Client: What surface of the target does the binder cover?

Consultant: The site is a set of strands and neighbouring loops on an Arm DNA-binding domain-containing protein from Sphingomonadaceae. All structures and outcomes here are computed predictions rather than measurements.

Client: The target sequence is: MQKALTNKTLEALKPQTKRYEVHDLHCPGMSVRVSAQGQKVFSVKFRYGLDQKRMKLGVFPRITLATAREKAQDILRQVDEGIDPTKRRRSPDMCGSACKRDPVSGVIGV

The starting minibinder, 89 residues long, is: GPLSEKEMREIIEDIVDDLFDILGLPEDPYDTTLNNLVERARRVKEKGIKDPKEILRIIATELKKNNKNTDIIDKIVQKQINKLDRILQ

This is the structural model for those sequences.
């Protein structure tokens, strides 16, 4: 099922006997999952190399539709750049100052 | 064959999502449990185990290694096995 999601359509989604997904027409790859208990979870699905992967973006309404779309677009942009967003990333602040090229492993994160 | 890679992934997604929903587990934005189980299922199938019910029993065993709620895991996985039995009839 695919719809142009809005806050109104999200609020109107009712739980069914089986969980279901509604794909967002405005943010391809993002969907909202409605559990049988009524929980609404945003996720994004994408292909990285040969693999199909999924990441959860957060729970409606704790995160907004706009925030979910922003997160999905950022993840999809990372995939387009060849970055696997499911890999845990190191914080640049762990390096401290300017990036260093230490010949030991982990030139930035040591 | 009996199940496509997509169909098997969807079954494993349902198992993991049910488990996390029932136990109230914290959201995992990387879906690490799901992705590990899907990879495990793919490797098992590549090694020659083609019965989807046997693959699901292996998935249940893998889940129990890291989760002590074995009765809940068994119920969730058995629900999926029962669905496959109805489809195969």
């Amino acid at each position: 099922m695919q719809k142009a999601l809005t806050n109104k359509t999200l609020e109107a989604l009712k739980p069914q006997t089986k969980r279901y997904e509604v794909h967002d027409l405005h943010c391809p790859g993002m969907s909202v999952r409605v559990s049988a208990q009524g929980q609404k979870v945003f996720s994004v699905k994408f292909r990285y190399g040969l693999d199909q992967k999924r990441m959860k973006l957060g729970v409606f309404p704790r995160i907004t539709l706009a925030t979910a779309r922003e997160k999905a677009q950022d993840i999809l942009r990372q995939v387009d750049e060849g970055i696997d967003p499911t890999k845990r990333r190191r914080s640049p602040d762990m390096c401290g100052s300017a990036c260093k090229r230490d010949p030991v492993s982990g030139v930035i994160g040591v | 064959g009996p199940l496509s890679e997509k169909e098997m992934r969807e079954i494993i997604e349902d198992i993991v999502d049910d488990l996390f929903d029932i136990l109230g587990l914290p959201e995992d934005p990387y879906d690490t449990t799901l992705n590990n189980l899907v990879e495990r299922a793919r490797r098992v199938k590549e090694k020659g185990i083609k019965d989807p019910k046997e693959i699901l029993r292996i998935i249940a065993t893998e889940l129990k290694k890291n989760n002590k709620n074995t009765d809940i895991i068994d119920k969730i996985v058995q629900k999926q096995i029962n669905k496959l039995d109805r489809i195969l009839q």

Round 1 makes the replacements D17L and D18S in binder helix 1. What happens?

Consultant: The starting design has no reliable placement on the target, so neither aspartate has assignable contacts. Exchanging these acids for a hydrophobic and a small polar residue is predicted to be deleterious. The variant is also unplaced, leaving the cause unknown.

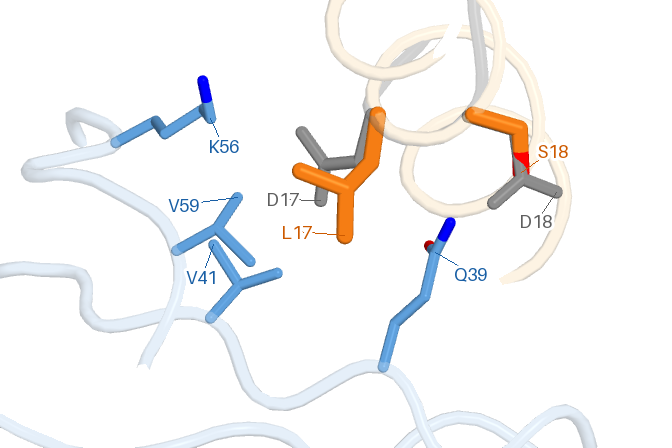
D17L and D18S near target Q39, V41, K56 and V59, with the old binder overlaid on the new pose, old side chains gray, new ones orange and target residues blue. Here and below, any dashes link polar atoms that lie close in one sampled model; the discussion ignores those that don't recur across predictions.

Client: Round 2 tries D31P, in the binder loop after helix 1.

Consultant: This is predicted to weaken binding. Proline removes a charge and restricts the backbone, but without a trustworthy pose before or after, neither effect can be blamed.

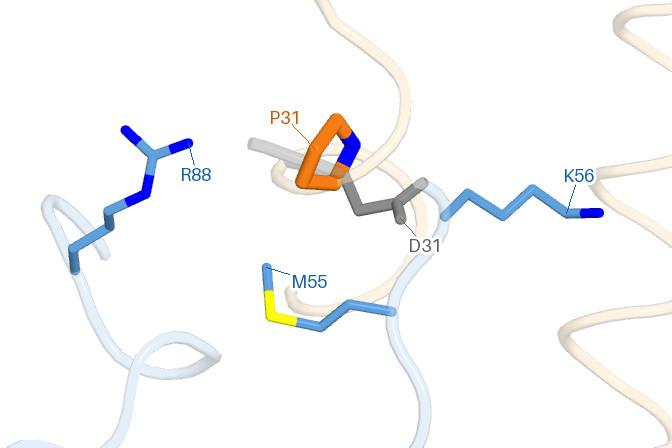
D31P near target M55, K56 and R88, with the old binder overlaid on the new pose.

Client: What about round 3, R9P in helix 1 with E27Y in the loop?

Consultant: The pair is predicted to be deleterious, and docking stays uncertain. Proline may disrupt the helix, though its effect is not isolated.

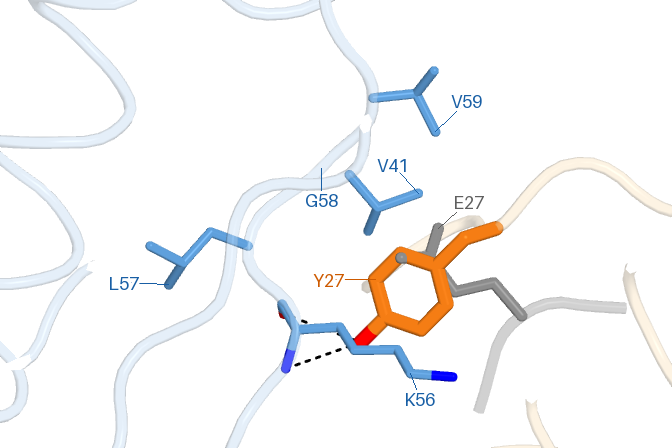
E27Y near target V41, K56, L57, G58 and V59.

Client: Round 4 combines D18W in helix 1 with D31W in the loop.

Consultant: Trading these acids for bulky aromatic rings is predicted to weaken binding. No dependable contacts emerge to say why.

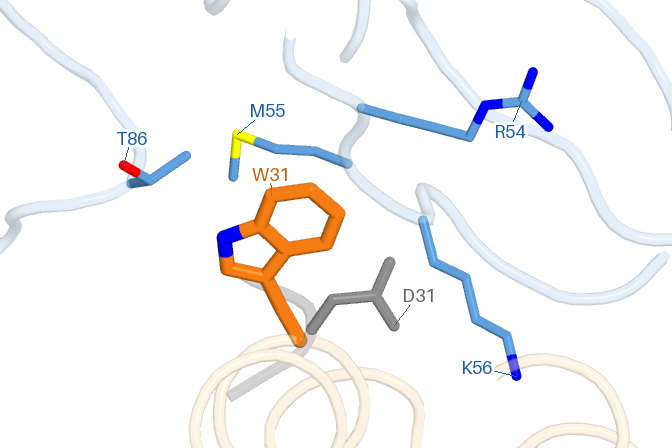
D31W near target R54, M55, K56 and T86, with the old binder overlaid on the new pose.

Client: Round 5 puts N36I in helix 2.

Consultant: Going from a polar amide to a hydrophobic side chain is predicted to be neutral. The pose remains unresolved, and the replacement is not kept.

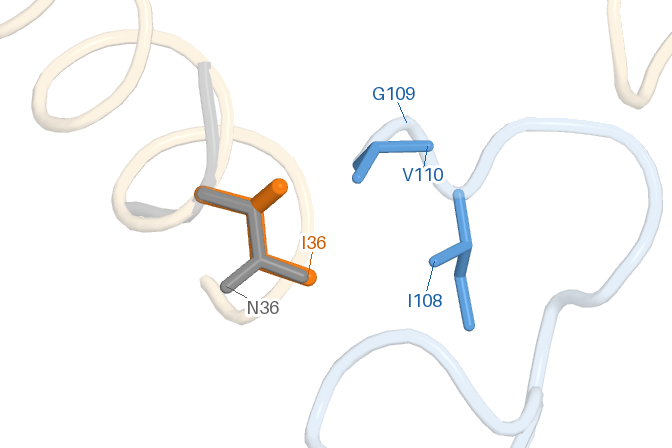
N36I near target I108, G109 and V110, with the old binder overlaid on the new pose.

Client: And G24E, in the loop, in round 6?

Consultant: Predicted binding is about unchanged, again with no settled placement. The starting design is still the running best.

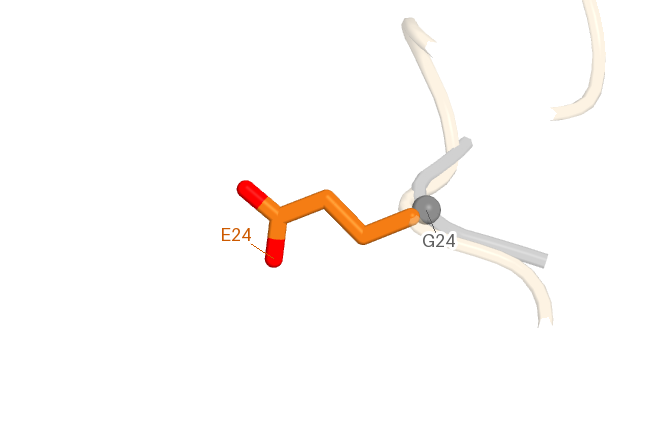
G24E, with no target residue close enough to draw.

Client: Round 7 alters the loop with E27T and P29W.

Consultant: Together they are predicted to be deleterious. The loop loses an acid and a rigid proline, but no reliable interface shows whether either loss matters.

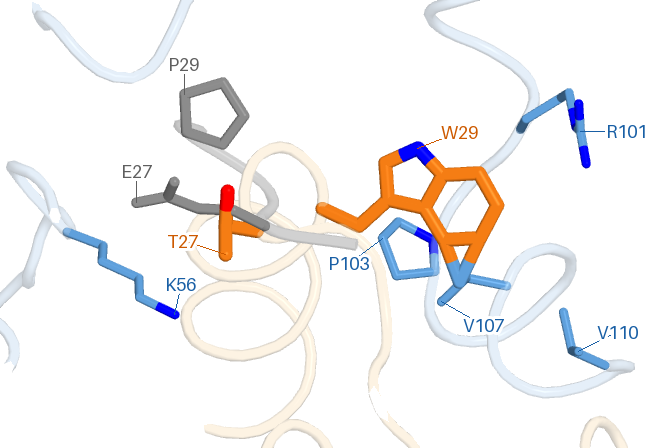
E27T and P29W near target K56, R101, P103, V107 and V110, with the old binder overlaid on the new pose.

Client: Round 8 brings R9T and D17W to helix 1.

Consultant: Binding is predicted to weaken. With the binder's position still in doubt, contacts offer no explanation.

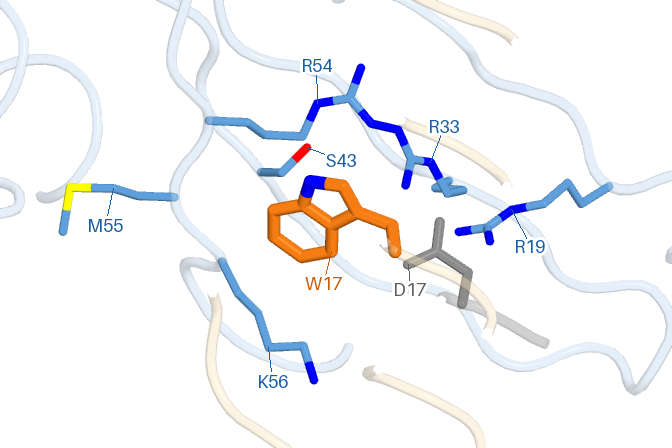
D17W near target R19, R33, R54 and K56.

Client: Round 9 tries G24K, at the loop glycine, which has no assignable contacts.

Consultant: It is predicted to strengthen binding greatly and becomes the running best. The binder now docks convincingly, yet its K24 makes no consistent contact with the target, so direct contacts do not explain the gain. Since glutamate here is predicted to be neutral, simply losing glycine seems insufficient. Lysine may favor a useful loop shape, perhaps through nearby binder acids.

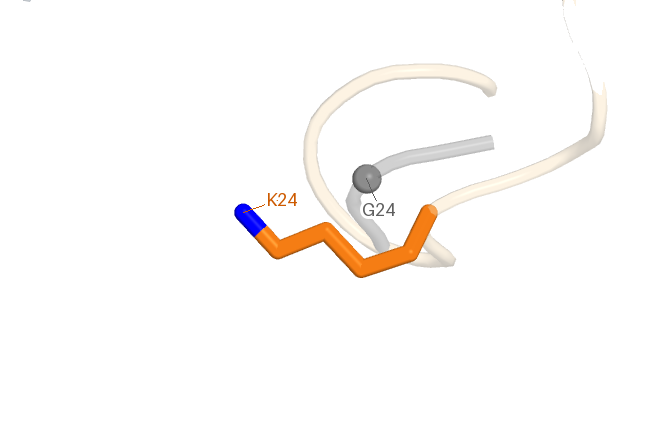
G24K, with no target residue close enough to draw.

Client: Round 10 adds R9Y and D31N to that design. What do the old residues touch?

Consultant: Binder R9, in helix 1, rests against target Q52 and hydrogen-bonds to it, close to the like charge of target K45. In the loop, binder D31 lies against target R54 and K56, forming a salt bridge with R54. The pair is predicted to be strongly deleterious, and the defined pose disappears. Losing the salt bridge or hydrogen bond could be responsible, but the replacements cannot be separated.

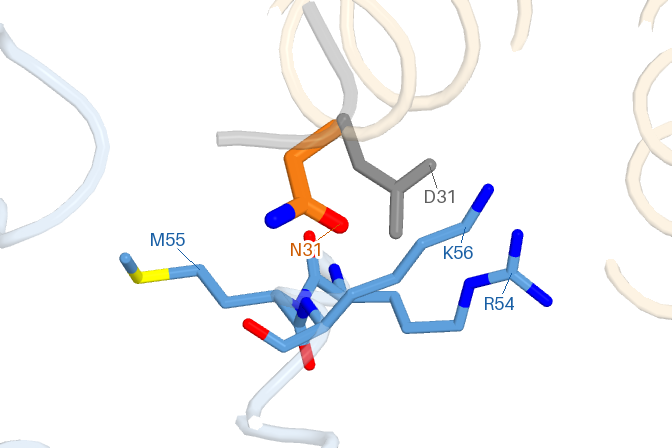
D31N near target R54, M55 and K56, with the variant overlaid on the earlier pose.

Client: Round 11 pairs E13A in helix 1 with R42Q in helix 2.

Consultant: Binder E13 forms salt bridges with target R33 and K45, although the acidic target E21 is nearby. Binder R42 leans on target L50 and pairs with target D51. Replacing both is predicted to weaken binding sharply, leaving no credible pose. The likely cause is lost charge pairing on one or both helices.

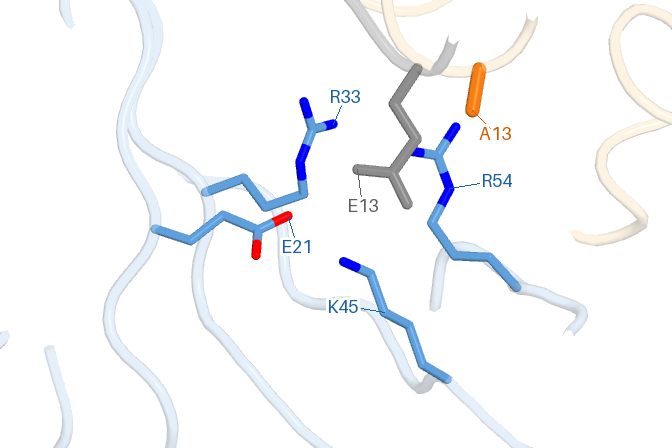
E13A near target E21, R33, K45 and R54.

Client: Round 12 makes F20Y in helix 1 and L34Y in helix 2.

Consultant: Binder F20 has no persistent target contact, while binder L34 sits against target R54. The combination is predicted to be beneficial, and both replacements join the running best. Y20 grazes target K56, and Y34 stays against R54. Binder E13 gains a salt bridge to target R54 and packing against target R33. Binder E5 loses its contacts with target R47 and Q52, and binder R9 no longer sits near target K45. An aromatic ring suits arginine's flat charged group, which may help, but neither tyrosine earns the credit alone.

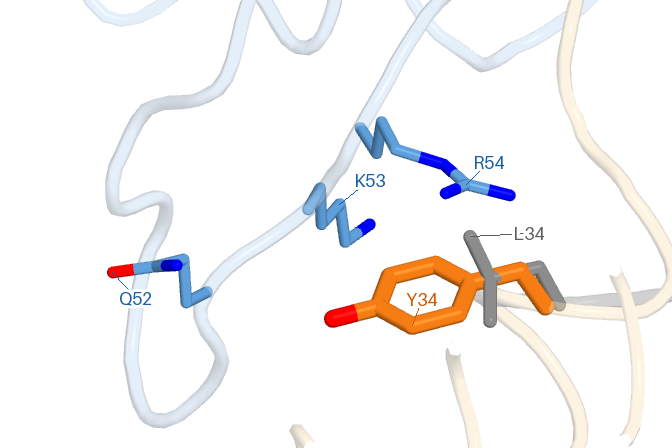
L34Y near target Q52, K53 and R54.

Client: Round 13 changes helix 2 with T32D and E39H.

Consultant: Binder T32 only brushes target R88, and binder E39 sits near target D51, acid beside acid. This pair is predicted to strengthen binding and is carried forward. D32 lightly contacts target T86, while H39 nestles against D51 and hydrogen-bonds to it. Elsewhere, binder D14 switches its salt bridge from target R19 to R33, binder D17 gains one with target K56, and binder E27 meets target V59. Binder P29 loses a backbone hydrogen bond to K56, and binder Y30 leaves T86. Turning repulsion into a hydrogen bond plausibly helps, though E39H is not tested alone.

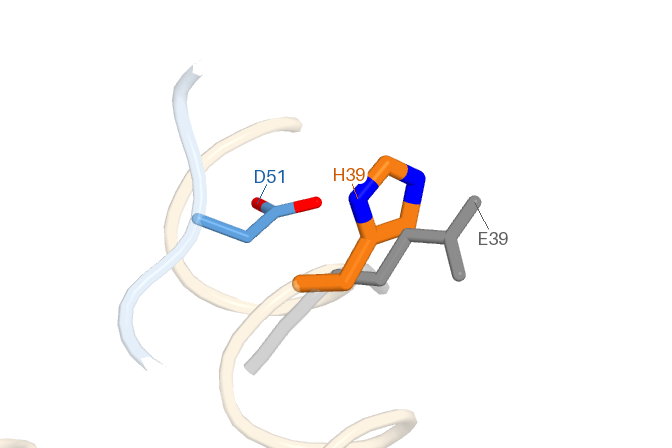
E39H near target D51.

Client: Round 14 tries E13T in helix 1 and H39E in helix 2.

Consultant: Binder E13 now bridges to target R33, K45 and R54, and binder H39 bonds to target D51. The change is predicted to be highly deleterious. T13 only skims R33 and R54, E39 restores the like charge beside D51, and binder D17 loses its bridge to target K56. Threonine is short and uncharged, so it probably cannot stand in for glutamate, but the renewed repulsion may share the blame.

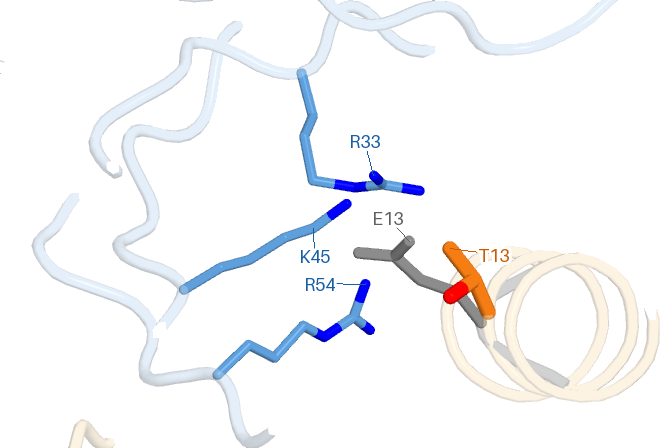
E13T near target R33, K45 and R54.

Client: In round 15, H39E comes with D17N in helix 1.

Consultant: Binder D17 lies against target R19 and forms salt bridges with target R33, R54 and K56, while H39 holds its bond to target D51. Binding is predicted to weaken greatly, and the binder can no longer be placed reliably. Asparagine keeps roughly the shape of aspartate without its charge, which suggests that charge matters here, although the accompanying H39E prevents a clean attribution.

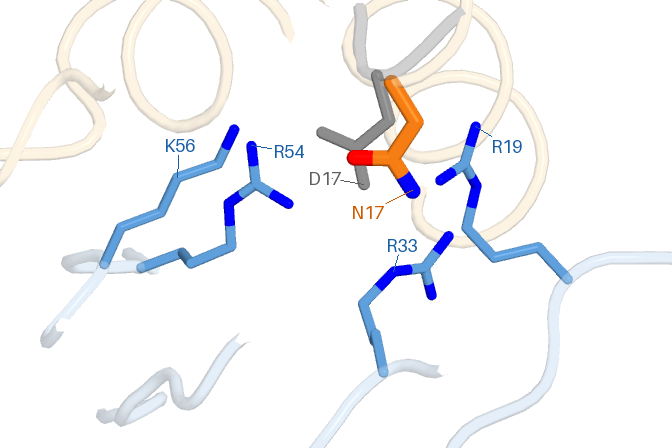
D17N near target R19, R33, R54 and K56, with the variant overlaid on the earlier pose.

Client: Round 16 makes N35L in helix 2.

Consultant: Binder N35 rests on target K53 and hydrogen-bonds to the backbone of target R54. This single replacement is predicted to be strongly deleterious, with no dependable pose afterward. Leucine is similar in size, but its side chain cannot hydrogen-bond, so that link to the backbone is probably an important anchor.

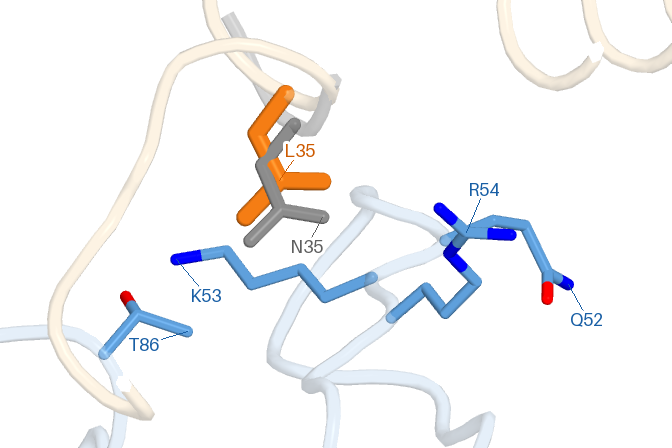
N35L near target Q52, K53, R54 and T86.

Client: Which design is best overall?

Consultant: The one from round 13, carrying F20Y, G24K, T32D, L34Y and E39H. It is predicted to bind far better than the start, with a confidently modelled interface. Its sequence is: GPLSEKEMREIIEDIVDDLYDILKLPEDPYDDTYNNLVHRARRVKEKGIKDPKEILRIIATELKKNNKNTDIIDKIVQKQINKLDRILQ

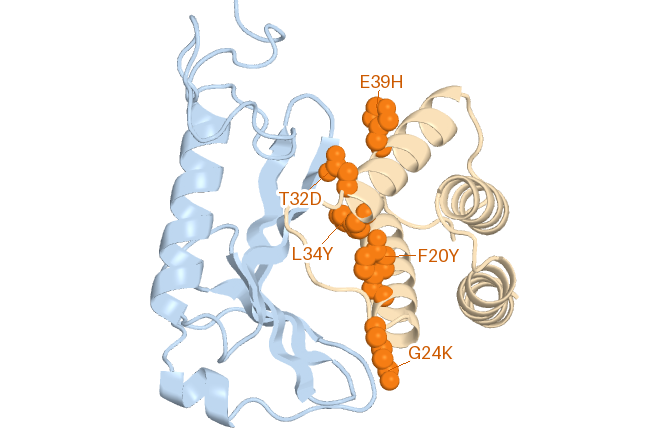
The whole final complex, with the target pale blue, the binder pale orange and side chains that differ from the start as orange spheres.

Client: What does this target want from a binder?

Consultant: The predictions favor acids along binder helix 1, facing the target's basic residues. Binder E13 and D17 between them pair with target R33, K45, R54 and K56, supported by binder D14 at target R33 and binder D18 and D21 at target R19.

On helix 2, they favor a hydrogen-bonding amide at binder position 35 for the target backbone, the only direct contact probed by a lone replacement. Binder Y34 supplies a ring against target R54, and binder H39 and R42 offer a hydrogen bond and a positive charge to the acidic target D51. In the binder loop, E27 rests on target K56 and V59, Y30 meets target M55 and R89, and lysine is favored at position 24, apparently for indirect reasons.

The predictions argue against leucine at binder position 35 and proline at 31. With less certainty, because those replacements come in pairs, they also argue against removing the charges at 13, 17 or 42, or putting an acid at 39 beside target D51.